# Nanobody swaps against a bS18 alanine acetyltransferase

A tryptophan on a β-strand, flanked by a histidine and aliphatic side chains, marks this site on the [ribosomal protein bS18]-alanine N-acetyltransferase from Chloroflexota. All structures here, and every verdict on whether a swap helped binding, came from computation rather than experiment.

Target: MEMKDIPEVVEIDRSSFTLPWTERSYKYEVQENRAARCWVTMVDGRVASMLVLWLIVDEAHIATIATHPQFRRRGFAKQILIKSLVSAREEGALKSLLEVRARHVVAQKIYCDIGFVEVGRRPMYYRDNGEDAVLMTMEDLDGLKYAEGK

Starting nanobody: QVQLQESGGGLVAAGGSLRLSCAASGNIPRIYGNGWYRQAPGKERELVASINIFGLTDYADSVKGRFTISRDNAKNTVYLAMASLKPEDTAVYYCAADSSRRAGSFAENEEWYGYWGQGTQVTVSS

Here is the predicted structure of the unmutated complex.
């Protein structure tokens, strides 16, 4: 992800989340946050998907991930997640963590297929509708070698 | 669950200083951000200062250069050092914490904060 991608990334965020990140937030992650690894998938010169993760010691924390509506259900979310986590593993990450809405079963299945497992729930975590968060962890990033088709 | 408890409020003369503390207790999840909010009588609650897990701080324009937010991770405690206090700083001060990765580095929307303290009164006399 480069500074020039941010307008399209913000558009994807606004179409995907009820409490979107601001342009200021994305600029900080790209330019200032040394812990951040910011990714995009490009298709025909357009941003198809985006991901920001934070490397905190040996953990890859997925802060945000979304796919542009026109590119959904084509595997771009899975692809960007695998690519970013393989890169994080090469930088010393041993595991990955995320949270997801309890009702977002499509995303949860994608995460399970990659190797994430549910480790807990936080009640009423999402304040817009009082929805629970499902907490998911991949405890061993070595499993990604098989997910990449090696 | 997590409980947040503010302390250090009180009455102080204009130009004085106070240091607020916010101690977290209970089953504490990973905290990605902390904030101090304040609410004066008849006004809406407003963000005063925030700090994230990476040490990035942000301040309301009205307090820049006078207030400093800090965090002691070993003590699960967040501080607000307030200097050069003015009568307009009189308010109830609330600490807040965010355990959401989705909130980002600037969790400025108070809806991102899942945990709130009970508040502590700060009164600055002229």
């Amino acid at each position: 992800m480069e500074m020039k991608d941010i307008p399209e990334v913000v558009e994807i965020d606004r179409s995907s989340f009820t409490l979107p990140w601001t342009e200021r937030s994305y600029k900080y992650e790209v330019q200032e946050n040394r812990a951040a690894r910011c990714w995009v998938t490009m298709v025909d010169g357009r941003v198809a998907s985006m991901l920001v993760l934070w490397l905190i010691v040996d953990e890859a924390h997925i802060a945000t991930i979304a796919t542009h509506p026109q590119f959904r259900r084509r595997g771009f979310a899975k692809q960007i997640l695998i690519k970013s986590l393989v890169s994080a593993r090469e930088e010393g990450a041993l595991k990955s963590l995320l949270e997801v809405r309890a009702r977002h079963v499509v995303a949860q299945k994608i995460y399970c297929d990659i190797g994430f497992v549910e480790v807990g729930r936080r009640p009423m975590y999402y304040r817009d509708n009082g929805e629970d968060a499902v907490l998911m962890t991949m405890e061993d990033l070595d499993g990604l070698k098989y997910a990449e088709g090696k | 669950q997590v409980q947040l408890q503010e302390s250090g409020g009180g009455l102080v003369a204009a130009g004085g200083s106070l240091r607020l503390s916010c101690a977290a207790s209970g089953n504490i999840p990973r905290i990605y951000g902390n904030g101090w909010y304040r609410q004066a009588p008849g006004k809406e609650r407003e963000l005063v200062a925030s700090i994230n897990i990476f040490g990035l701080t942000d301040y309301a324009d009205s307090v820049k250069g006078r207030f400093t937010i800090s965090r002691d991770n070993a003590k699960n405690t967040v501080y607000l050092a307030m200097a050069s206090l003015k009568p307009e700083d009189t308010a109830v001060y609330y600490c807040a914490a965010d355990s959401s990765r989705r909130a980002g580095s600037f969790a400025e929307n108070e809806e991102w904060y899942g945990y709130w303290g009970q508040g502590t009164q700060v009164t600055v006399s002229s």

Numbering runs sequentially along each chain, without an antibody scheme. Each variant was built on, and compared with, the working design, meaning the best so far.

## p.Pro29Ala, p.Ile53Tyr, p.Tyr113Asp

Binder Pro29 (CDR1) and Ile53 (CDR2) grazed target Arg122 and Ile56 respectively, while the backbone of Tyr113 (CDR3) hydrogen-bonded to target Arg127. The variant was far inferior by the score. It had no reliable pose, so the cause could not be traced.

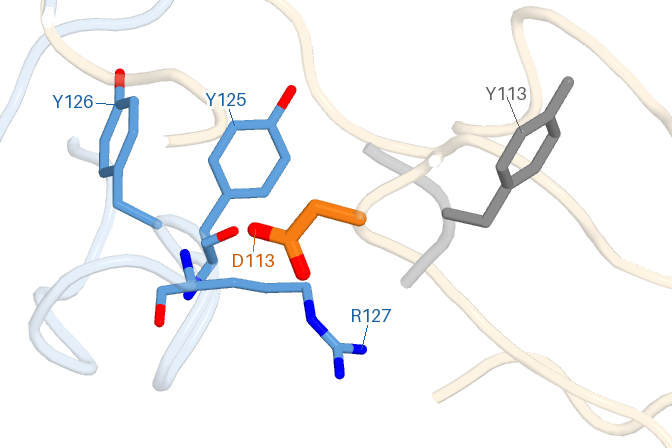
p.Tyr113Asp, overlaid on the earlier pose near target Tyr125, Tyr126 and Arg127, with the old side chain gray, the new orange and the target blue. These views use one predicted model apiece and draw its polar contacts as dashes; the text follows the consensus of the predictions, so the two can differ.

## p.Ser100Met, p.Arg102Phe, p.Ala103Thr, p.Gly104Val

In CDR3, Ser100 hydrogen-bonded to target Tyr125, and Arg102 paired with target Asp13 while lying against Phe17 and Trp21. Binder Ala103 and Gly104 brushed that tryptophan. These swaps were predicted to be very harmful. No dependable placement emerged; losing the salt bridge may have contributed.

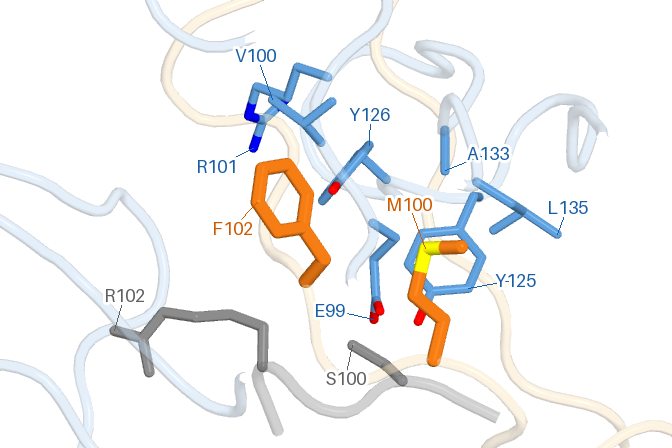
p.Arg102Phe and p.Ser100Met, overlaid on the earlier pose near target Glu99, Tyr125 and Tyr126.

## p.Arg101Phe, p.Gly104Met, p.Phe106Trp, p.Asn109Met

CDR3's Arg101 filled a pocket lined by target Trp54, His61, Ile62, Leu97 and Leu98, forming a salt bridge with Glu99. Binder Phe106 rested on the target helix at Arg24, Ser25 and Tyr28; binder Gly104 and Asn109 made glancing contacts. The modelled interaction got much weaker. The pose was uncertain, and the added bulk possibly crowded the loop.

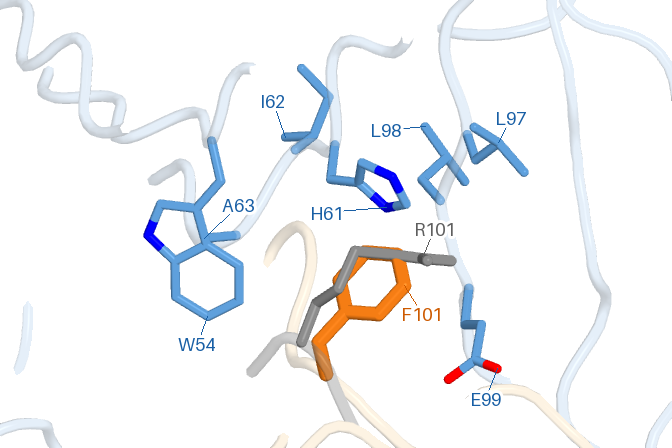
p.Arg101Phe beside target Trp54, His61, Leu97 and Glu99.

## p.Ile53Met, p.Asp58Leu, p.Ser105Gly, p.Phe106Thr

In CDR2, Ile53 was peripheral and Asp58 paired with target Arg24. In CDR3, Ser105 hydrogen-bonded to target Glu29, and Phe106 covered the same helix. The set was predicted to be harmless, though it was not adopted.

Binder Met53 and Leu58 leaned on target Ile56 and Arg24 respectively. Binder Gly105 reached target Glu29 through its backbone, and binder Thr106 added a hydrogen bond to target Ser25. These contacts may have offset the lost salt bridge.

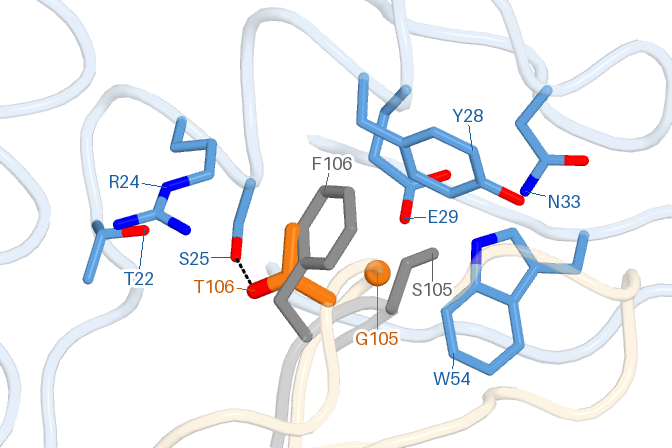
p.Phe106Thr and p.Ser105Gly beside target Arg24, Ser25, Tyr28 and Glu29.

## p.Tyr32Arg, p.Arg101Pro, p.Arg102Pro, p.Phe106Ser

CDR1's Tyr32 lay against target Trp54 and hydrogen-bonded to His61. Binder Arg101 and Arg102 held salt bridges, and Phe106 covered the target helix. By the score, this variant was far inferior. No convincing complex formed, plausibly because several anchors vanished and adjacent prolines constrained CDR3.

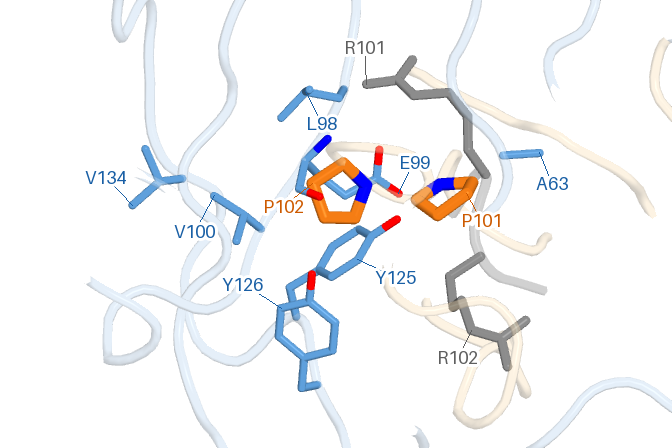
p.Arg101Pro and p.Arg102Pro, overlaid on the earlier pose near target Leu98, Glu99 and Tyr125.

## p.Ile53Thr, p.Ser99Gly, p.Phe106Tyr, p.Tyr113Gly

CDR3's Ser99 hydrogen-bonded to target Arg122 and Tyr125. Binder Ile53 skimmed target Ile56, while binder Phe106 and Tyr113 met the target's helix and Arg127 respectively. A much weaker modelled interaction followed. The binding position was unresolved; two new glycines may have loosened CDR3.

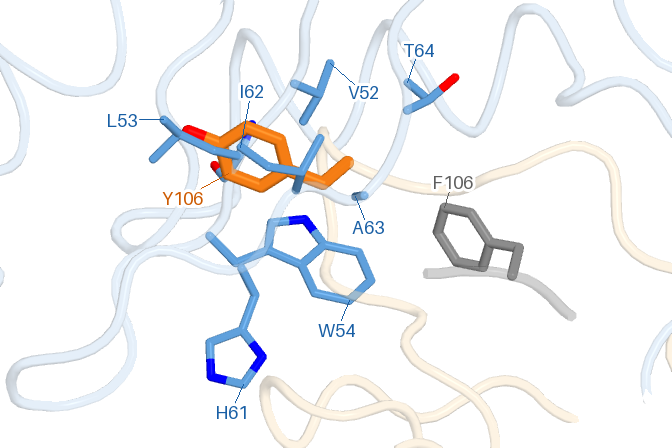
p.Phe106Tyr, overlaid on the earlier pose near target Trp54, His61 and Thr64.

## p.Arg30Tyr, p.Phe54Trp, p.Trp112Tyr, p.Tyr113Arg

CDR1's Arg30 paired with target Glu59, and CDR2's Phe54 nestled among target Asn33, Ala35, Trp54 and Ile56. In CDR3, Trp112 touched target Leu19 and Tyr113 bonded to target Arg127. The prediction was of severe harm. With no trustworthy pose, lost charge pairing and crowding at binder position 54 remained only candidate explanations.

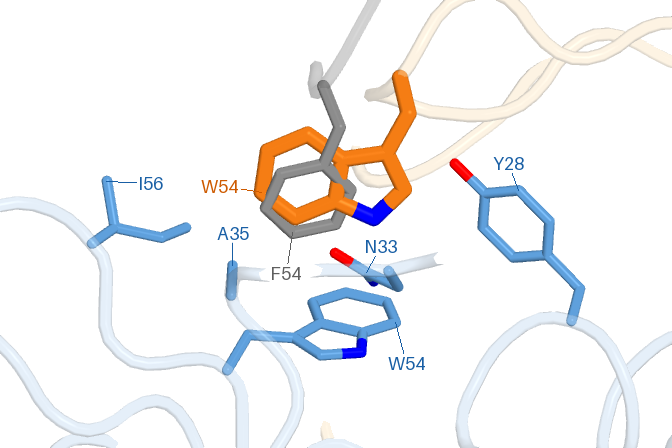
p.Phe54Trp beside target Asn33, Ala35, Trp54 and Ile56.

## p.Phe54Asp, p.Arg102Ser, p.Ser105Phe

Binder Phe54 occupied that largely nonpolar patch, while Arg102 and Ser105 engaged target Asp13 and Glu29 respectively. The variant proved far inferior by the score. It could not be placed reliably, perhaps because the swaps brought charge to a greasy surface and removed the partners of both acids.

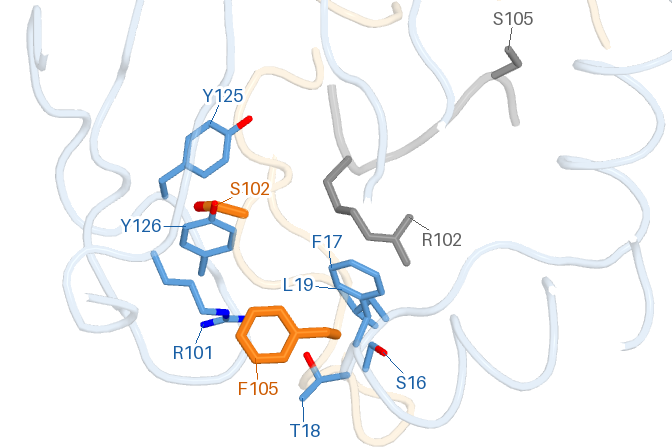
p.Arg102Ser and p.Ser105Phe, overlaid on the earlier pose near target Phe17, Leu19 and Tyr125.

## p.Ser99Leu, p.Ser100Arg, p.Arg101Gly, p.Ser105Ala

CDR3's Ser99 and Ser100 bonded to the target's Arg122–Tyr125 stretch, Arg101 filled the pocket, and Ser105 bonded to target Glu29. The modelled interaction stayed about as strong, and the starting design remained in use.

Binder Gly101 left the pocket nearly empty, but binder Arg100 spread over target Glu99, Tyr125 and Tyr126, possibly compensating. Binder Leu99 kept a backbone bond to target Tyr125, and binder Ala105 settled on target Ser25 and Tyr28.

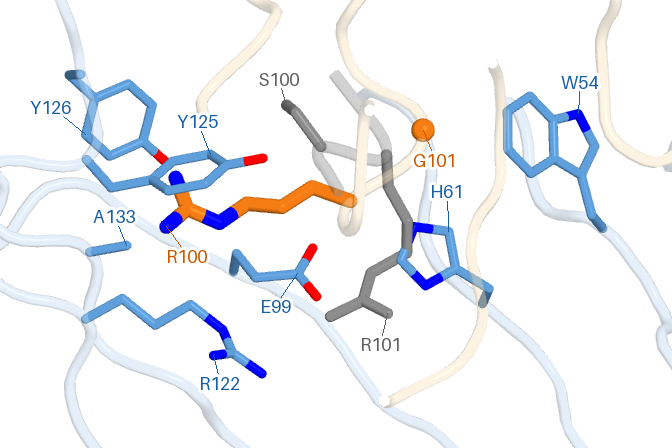
p.Arg101Gly and p.Ser100Arg beside target Trp54, His61, Glu99 and Tyr125.

## p.Leu56Tyr, p.Asp58Asn, p.Arg101Ile

CDR2's Leu56 touched target Tyr28, while binder Asp58 and Arg101 formed salt bridges with target Arg24 and Glu99 respectively. The combination was predicted to be helpful and became the working design.

Both bridges disappeared. Binder Tyr56 stayed on target Tyr28 and hydrogen-bonded to Arg24, while binder Ile101 fitted against target Trp54, His61, Ala63, Leu97 and Leu98. Isoleucine plausibly suited this mostly hydrophobic pocket, although its contribution was not isolated.

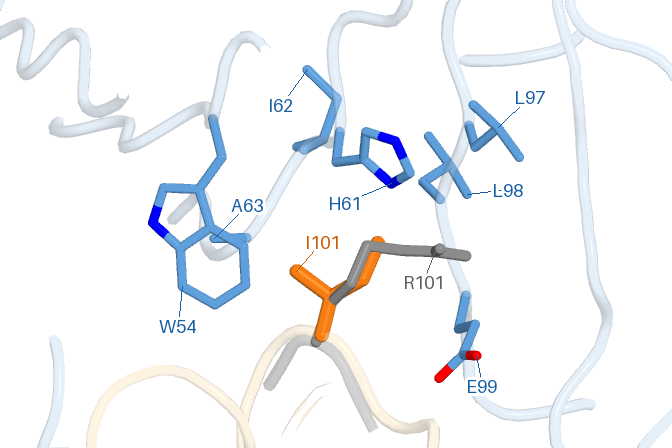
p.Arg101Ile beside target Trp54, His61, Ala63, Leu97 and Leu98.

## p.Tyr56Arg, p.Asn58Ser, p.Ile101Leu, p.Phe106Ser

Binder Tyr56, Asn58 and Phe106 all met target Arg24, Asn58 only faintly, and binder Ile101 sat in the pocket. The modelled interaction weakened sharply. No pose was credible. Binder Arg56 may have repelled target Arg24 while serine at 106 gave up helix coverage, so the leucine could not be singled out.

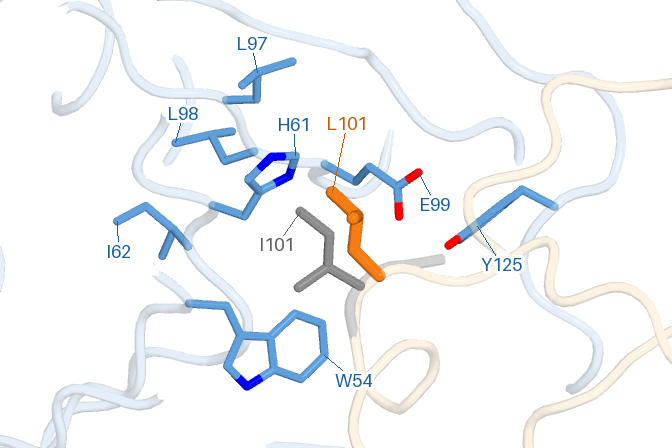
p.Ile101Leu beside target Trp54, His61, Leu97 and Leu98.

## p.Gly33Ala, p.Asp98Ser, p.Phe106Leu, p.Gly114Asn

CDR1's Gly33 had no steady target contact. In CDR3, Asp98 hydrogen-bonded to target Tyr125, Gly114 grazed it, and Phe106 now touched only target Arg24 and Ser25. This variant was far superior by the score, and all its swaps were carried forward.

Binder Leu106 regained target Tyr28, suggesting a better fit to the helix. The other new residues made no lasting contacts, so any benefit from them, perhaps through loop shape, went unexplained.

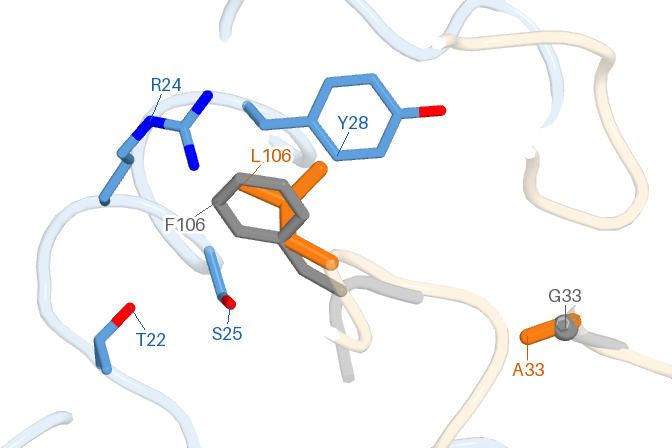
p.Phe106Leu and p.Gly33Ala, shown with target Arg24, Ser25 and Tyr28.

## p.Tyr56Asp, p.Asn58Ser, p.Ser100Leu

Binder Tyr56 rested on target Tyr28, binder Asn58 brushed target Arg24, and binder Ser100 hydrogen-bonded to target Tyr125. The swaps were predicted to be harmless, and the working design stood.

Binder Asp56 hydrogen-bonded to target Tyr28, Ser58 stayed marginal, and Leu100 kept only packing against target Tyr125. One hydrogen bond may have replaced another.

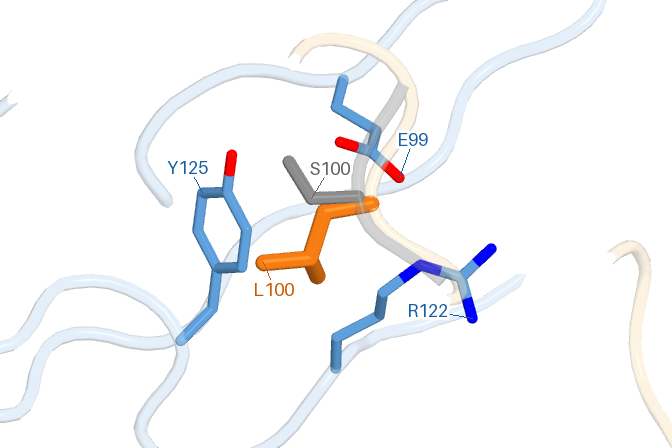
p.Ser100Leu beside target Glu99, Arg122 and Tyr125.

## p.Ser99Val, p.Leu106Phe, p.Glu111Lys

In CDR3, Ser99 bonded to target Arg122 through backbone and side chain, Leu106 covered the helix, and Glu111 touched target Leu19. The modelled interaction got weaker.

Binder Val99 lost the hydroxyl bond but packed against target Arg122 and Tyr125, while binder Phe106 and Lys111 kept their predecessors' partners. The contacts did not clearly explain the decline, though it was consistent with leucine fitting better than phenylalanine at 106.

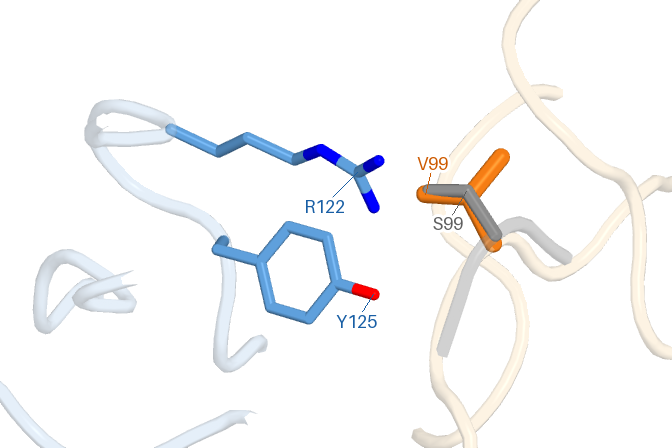
p.Ser99Val beside target Arg122 and Tyr125.

## p.Ile53Leu, p.Tyr56Leu, p.Leu106Pro

Binder Ile53 skimmed target Ile56, and binder Tyr56 and Leu106 both leaned on target Tyr28. The result was inferior by the score.

Binder Leu53 stayed peripheral and Leu56 held its contact, but Pro106 reached only target Ser25. Binder Asn52 also lost its hydrogen bond to target Tyr28. A looser grip on the helix probably contributed.

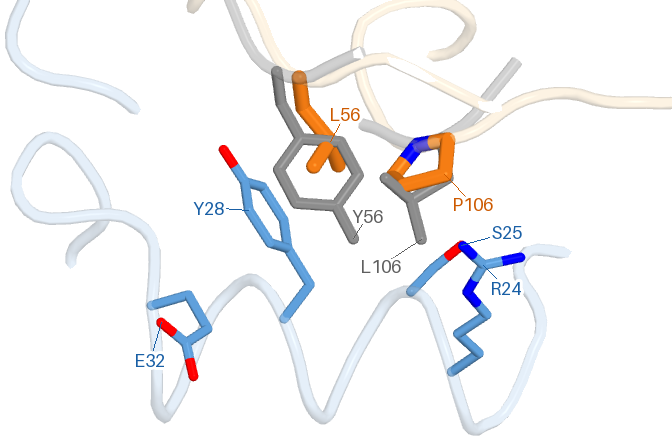
p.Leu106Pro and p.Tyr56Leu beside target Arg24, Ser25 and Tyr28.

## The final design

The best design carried p.Gly33Ala, p.Leu56Tyr, p.Asp58Asn, p.Asp98Ser, p.Arg101Ile, p.Phe106Leu and p.Gly114Asn. It was far superior to the start by the score, with a confidently predicted interface.

Final sequence: QVQLQESGGGLVAAGGSLRLSCAASGNIPRIYANGWYRQAPGKERELVASINIFGYTNYADSVKGRFTISRDNAKNTVYLAMASLKPEDTAVYYCAASSSIRAGSLAENEEWYNYWGQGTQVTVSS

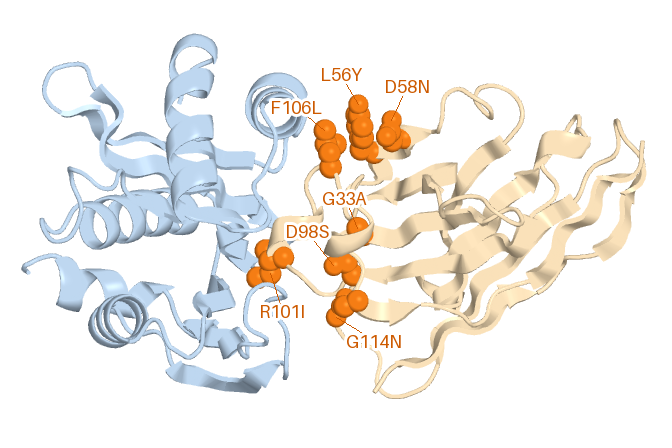
The final complex, with the target pale blue, the binder pale orange and side chains differing from the start as orange spheres.

## What the predictions favored

The predictions favored a compact hydrophobic residue, isoleucine, at binder position 101 in the target's Trp54 pocket, and leucine at 106 across target Arg24, Ser25 and Tyr28. Aromatic binder residues Tyr32 and Phe54 completed the packing around target Trp54.

Charge pairing persisted from binder Arg102, Arg30 and Glu108 to target Asp13, Glu59 and Arg24 respectively, whereas the starting bridges from binder positions 58 and 101 were dispensable. Small residues suited binder position 105, and positions 56, 58 and 100 tolerated varied chemistry in some combinations.

The predictions argued against replacing binder Arg102, Phe54 or Tyr113, since every variant that did so lost a reliable pose, as did those with serine, tyrosine or tryptophan at 106. All swaps came in groups, so these preferences remained inferences.